Designing a minibinder against carbamoyl-phosphate synthase

The surface this binder covers combines the edge of a beta strand, nonpolar patches on the neighbouring helices, and loops bearing charged side chains. It belongs to the glutamine-hydrolyzing carbamoyl-phosphate synthase of Coriobacteriia, and the sequence used may represent a single domain. Every structure and every effect on binding described here is predicted by computation, not measured.

Target sequence: MPVFGICLGHQMISLACGAQMEKLKFGHRGGNQPVMNLVSRRVEITAQNHGFGLLFPSLGKLVPELSGGETEHAADGDLRVWVRRGIAPVVTNERFGRIRLTHVNLNDGTAEGIQLLDAPCFSVQYHPEASPGPTDAHYLFTAFTRLMDGEESYLDIDTAKDRLAGWNFAETAATETEEN

Starting binder, 68 residues: PRKVRILGKKLKRKGEKMTKEEKKELIELGKEVGEILKDISPDNPEKLEELLDDDEDFDDAFIYVAEN

The binder's second strand pairs with the target, forming backbone hydrogen bonds from Phe62, Tyr64 and Ala66 to target Ile6, Phe4 and Pro2. Its two helices cover target Leu8, Met12 and Leu15, while its first strand reaches target Phe144 and Met148. An acidic binder loop meets target Arg29 and His127. All substitutions are in the binder, and each variant is compared with its parent, the best design so far.

The first variant has glutamate in place of Asp57 and methionine in place of Ala66, and predicted binding is essentially unchanged. Glu57 preserves the salt bridge to target Arg29. Met66 keeps the backbone bond to target Pro2 and touches Pro2 and Met148 as alanine does, so the longer side chain finds no new partner. The starting design remains the parent.

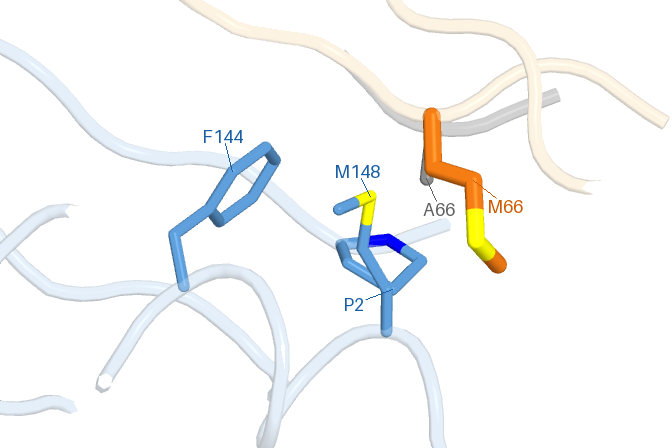
Methionine in place of Ala66 beside target Pro2, Phe144 and Met148, with the old side chain gray, the new one orange and target residues blue. The close-ups each come from a single predicted structure, whose polar contacts are dashed; the discussion ignores those that don't recur across predictions.

With methionine in place of Val4 and lysine in place of Leu29, predicted affinity falls. In the parent, Val4 nestles against target Phe144, Met148 and Phe169, and Leu29 in the first helix rests on target Met12. The variant cannot be placed reliably on the target. Crowding at the first site or a charge at the second could be responsible, and neither substitution is kept.

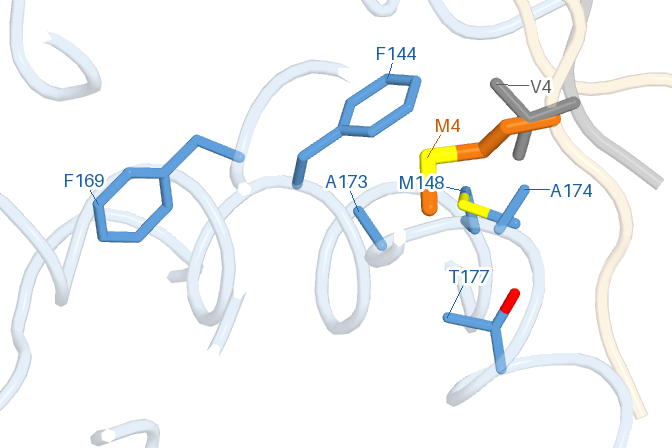
Methionine in place of Val4, with target Phe144, Met148, Phe169 and Ala173.

Lysine in place of Leu11 and isoleucine in place of Leu48 leave predicted binding about the same. Binder position 11 lies in a loop with no persistent target contact in either form. In the second helix, Ile48 holds on to target Met12 but gives up Leu15, a loss that appears tolerable. The parent stays.

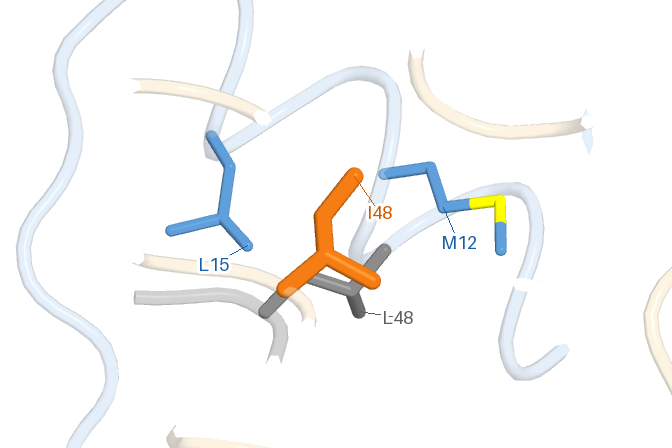
Isoleucine in place of Leu48, next to target Met12 and Leu15.

Next come leucine in place of Ile36 and tryptophan in place of Phe62, and predicted affinity holds steady. Either residue at binder position 36 only grazes target Met1. Trp62 retains the backbone bond to target Ile6 but exchanges packing on that residue for a hydrogen bond to target Glu129. Gains and losses may cancel, and the pair is not adopted.

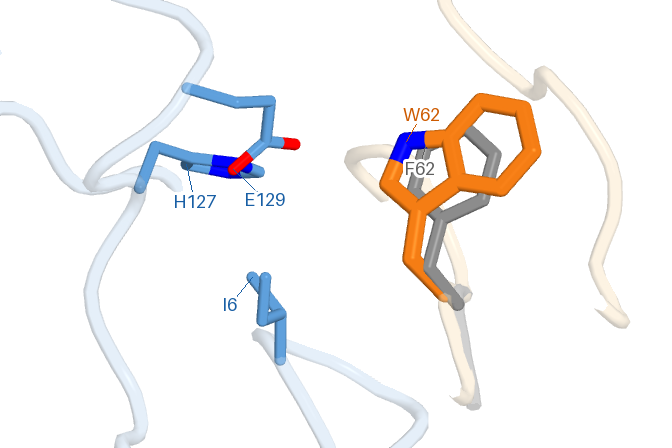
Tryptophan in place of Phe62, near target Ile6, His127 and Glu129.

Histidine in place of Asp57 and methionine in place of Val65 make no appreciable difference to predicted binding. Met65 lies against target Met1 just as valine does. His57 loses the salt bridge to target Arg29, which suggests that this charge pair contributes little, as is common when water competes for both partners. The parent is retained.

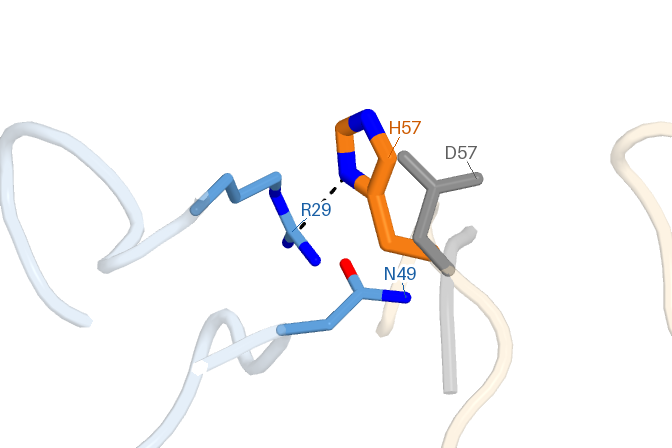
Histidine in place of Asp57, with target Arg29 and Asn49.

With phenylalanine in place of both Asn44 and Leu51, predicted affinity rises sharply. Both sit in the binder's second helix. Where Asn44 touches only target Leu15, Phe44 spans Met12, Leu15 and Ala16. Phe51 keeps leucine's contacts with target Gln11, Met21 and Phe52 and adds Leu15. Nearby, binder Ile40 gains packing and Ser41 a backbone hydrogen bond, both with target Ala16, although binder Val33 loses its contacts.

The rings probably bury more of the target's nonpolar helix face, but their separate shares are unknown. This variant becomes the parent.

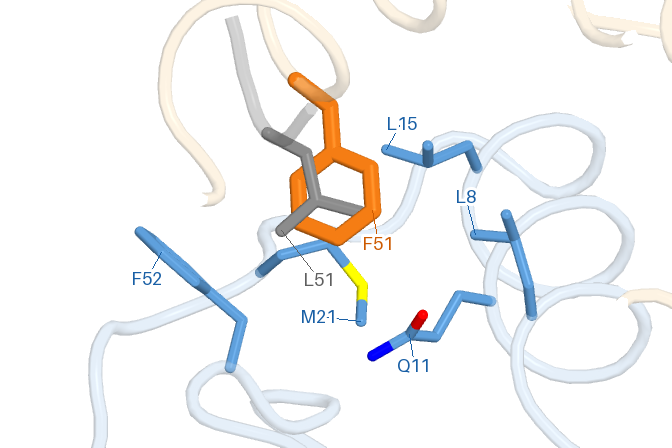
Phenylalanine in place of Leu51, among target Leu8, Gln11, Leu15, Met21 and Phe52.

Glutamate in place of Ile63 and leucine in place of Val65 greatly reduce predicted binding. In the parent's second strand, Ile63 fits against target Gly9 and Ile13, and Val65 against target Met1. No dependable bound arrangement emerges for the variant. Since methionine is tolerated at position 65, the likelier cause is the cost of burying a charge at 63, though that substitution is not tested alone. Both are discarded.

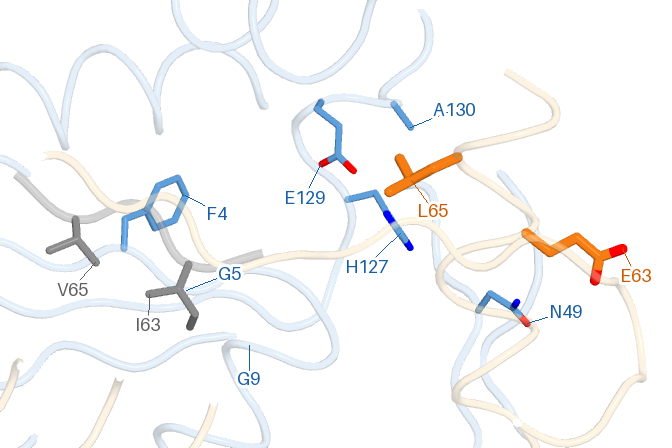
Glutamate in place of Ile63 and leucine in place of Val65, overlaid on the parent's pose near target Phe4, Gly5, Gly9 and Glu129.

When serine stands in place of both Phe51 and Phe58, predicted affinity falls. Ser51 only brushes target Gln11, Leu15 and Met21, which the ring had covered. In the binder's loop, Ser58 loses contact with target Leu8, as does Leu26 in the first helix. Small polar side chains presumably leave this greasy surface poorly covered, and the parent stands.

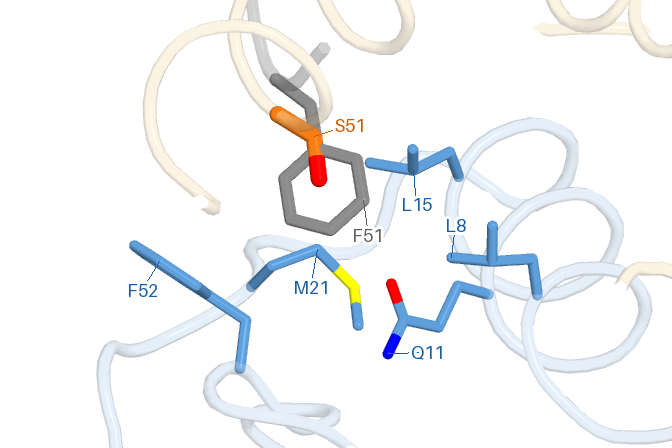
Serine in place of Phe51, with target Leu8, Gln11, Leu15, Met21 and Phe52.

Methionine in place of Phe58 and arginine in place of Asp59 leave predicted binding effectively unchanged. Arg59 trades a hydrogen bond to target His127 for one to Gln11, and also touches target Cys7. Met58 lets go of target Leu8. Unless arginine is compensating, the ring at 58 is dispensable, which points to position 51 as the main problem in the double serine variant. Neither substitution is carried forward.

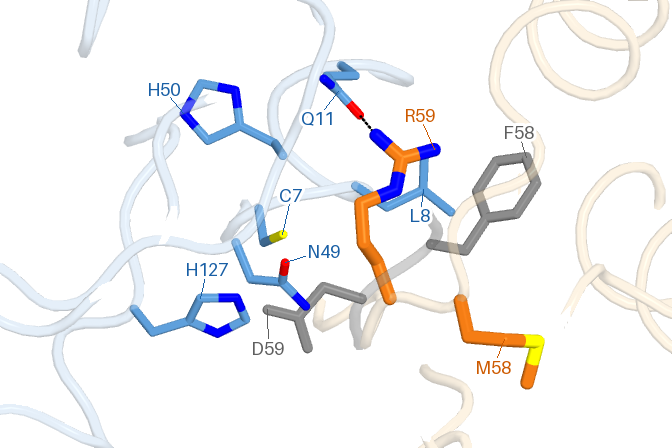
Methionine in place of Phe58 and arginine in place of Asp59, near target Cys7, Leu8, Gln11, Asn49 and His127.

With proline in place of Phe44 and isoleucine in place of Phe51, predicted affinity drops steeply. Pro44 makes no lasting contact with the target, and Ile51 reaches target Met21 and Phe52 but no longer Gln11 or Leu15. Binder Ile40 and Ser41 also release target Ala16. The contacts that arrived with the two rings thus disappear, plausibly explaining the result. The parent keeps both phenylalanines.

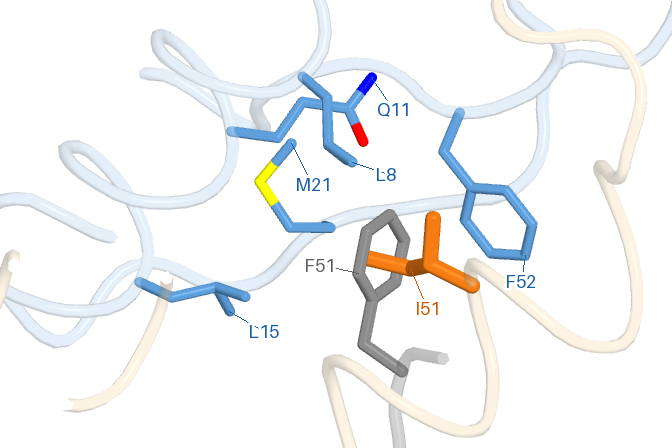
Isoleucine in place of Phe51, beside target Leu8, Gln11, Leu15, Met21 and Phe52.

A variant with alanine in place of Phe51 and proline in place of Val65 shows much reduced predicted binding. Its position on the target is uncertain, so any explanation rests on the parent. Alanine is probably too short to bridge target Leu15, Met21 and Phe52. Proline, with its constrained backbone, may distort the pairing strand where valine meets target Met1. Either could suffice, and the variant is set aside.

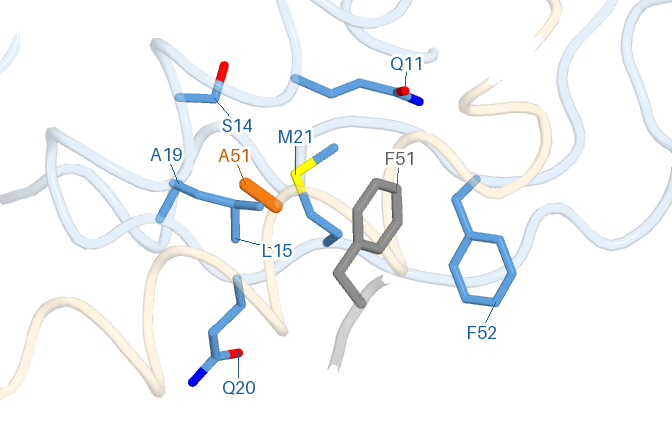
Alanine in place of Phe51, superimposed on the parent's pose with target Gln11, Leu15, Met21 and Phe52.

Tryptophan in place of Asp54 and arginine in place of Asp57 leave predicted affinity about level. Asp54 hardly reaches target Phe52, whereas Trp54 lies against Met21, Glu22 and Phe52. Arg57, however, replaces the salt bridge with a positive charge close to target Arg29. Added packing may offset repulsion, or both may matter little. The parent is unchanged.

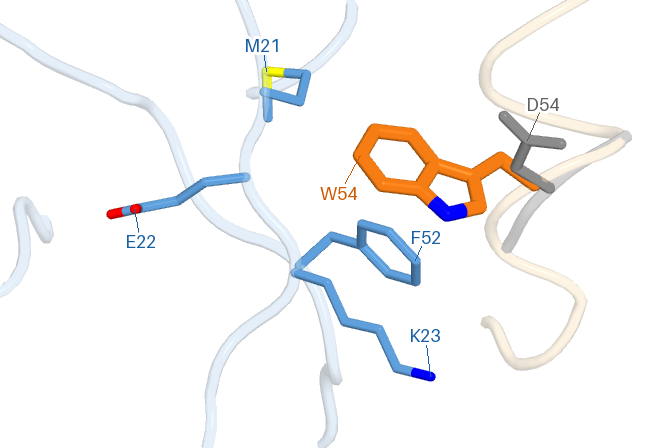
Tryptophan in place of Asp54, with target Met21, Glu22, Lys23 and Phe52.

Given tryptophan in place of Leu26 and isoleucine in place of Leu52, predicted binding is reduced. Trp26 touches target Leu8 and Met12 just as leucine does, while Ile52 loses its predecessor's contact with target Leu8. That loss, or the difficulty of accommodating a bulky ring, may outweigh the contacts gained elsewhere. Both leucines stay.

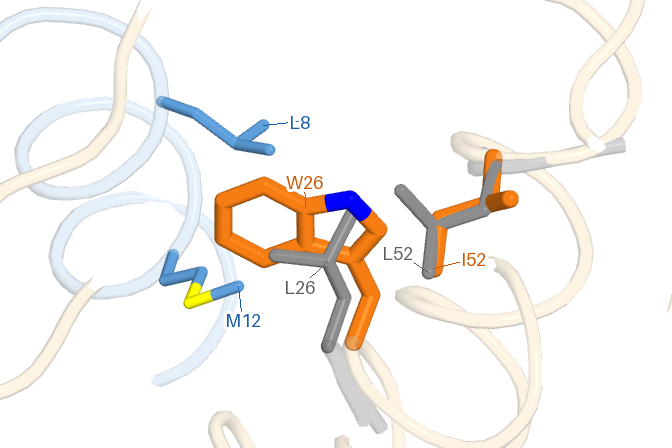
Tryptophan in place of Leu26 and isoleucine in place of Leu52, near target Leu8 and Met12.

Phenylalanine in place of Arg2 and alanine in place of Ile40 improve predicted binding. Phe2 gives up a salt bridge to target Asp149 but keeps Met148 and adds target Pro2. Ala40 still touches target Ala16, and its backbone now hydrogen bonds to target Arg95. Binder Glu67 also comes to rest on target Met1. Nonpolar cover near the binder's terminus, a better seated loop, or both could account for the gain. This variant is the new parent.

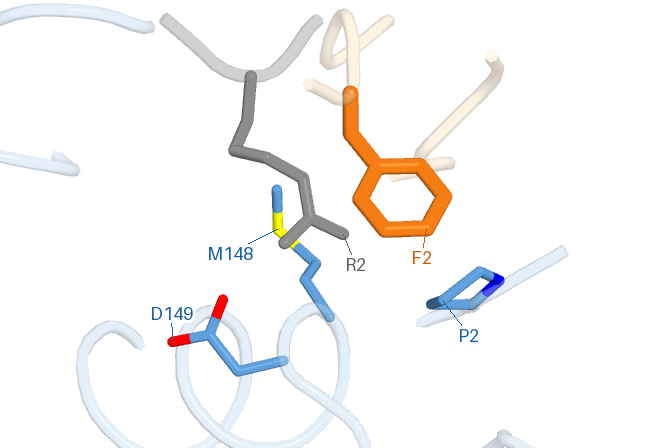
Phenylalanine in place of Arg2, beside target Pro2, Met148 and Asp149.

With leucine in place of Ile6 and asparagine in place of Asp39, predicted affinity rises. Binder position 6 only skims target Ala173 before and after. Asn39 keeps aspartate's backbone bond to target Arg95 and its contact with Phe96, then adds packing on Arg95 and a hydrogen bond to that residue's backbone. An amide can donate a hydrogen bond where a carboxylate cannot, which offers an explanation, although a contribution from Leu6 cannot be excluded. Both substitutions are kept.

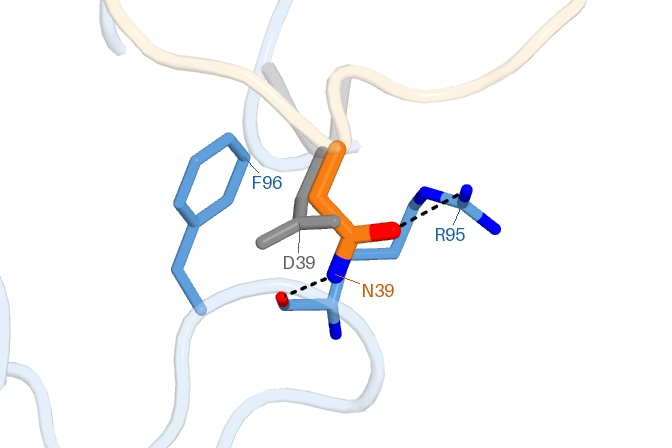
Asparagine in place of Asp39, with target Arg95 and Phe96.

This variant is the best design overall. It carries Phe2, Leu6, Asn39, Ala40, Phe44 and Phe51, its interface is modelled with confidence, and its predicted binding is greatly improved over the start.

Final binder: PFKVRLLGKKLKRKGEKMTKEEKKELIELGKEVGEILKNASPDFPEKLEEFLDDDEDFDDAFIYVAEN

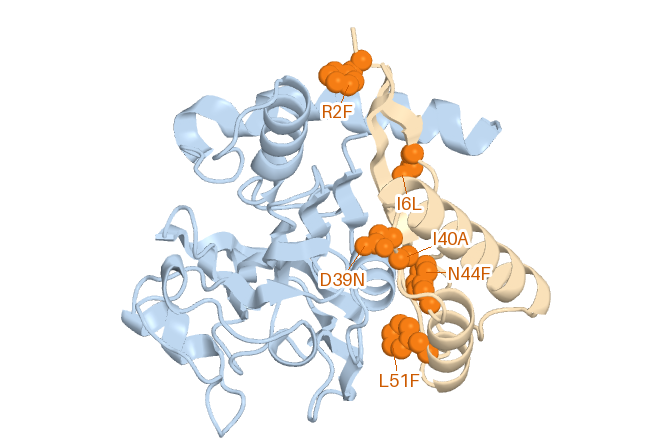
The whole final complex, with the target pale blue, the binder pale orange and side chains that differ from the start as orange spheres.

The predictions favor a binder that covers the target's nonpolar helix face while pairing with its strand edge. Phenylalanines at binder positions 44 and 51 share target Leu15 and extend the cover to Ala16 on one side and Met21 and Phe52 on the other. Binder leucines 26, 29, 48 and 52 cover target Leu8 and Met12. Along the pairing strand, the favored pattern keeps the backbone bonds from binder positions 62, 64 and 66, with nonpolar side chains at 63 and 65. At the margins, the preferred design has an aromatic residue at binder position 2, and asparagine and alanine at 39 and 40 beside target Arg95. The binder's loop from 57 to 59 is more permissive, and its salt bridge from position 57 appears optional.

Because substitutions come in pairs, the features to avoid are inferences. The predictions disfavor variants that shrink the side chain at binder position 51, put a charge at 29 or 63, introduce proline at 44 or 65, enlarge 4 or 26, or lose the contact between position 52 and target Leu8.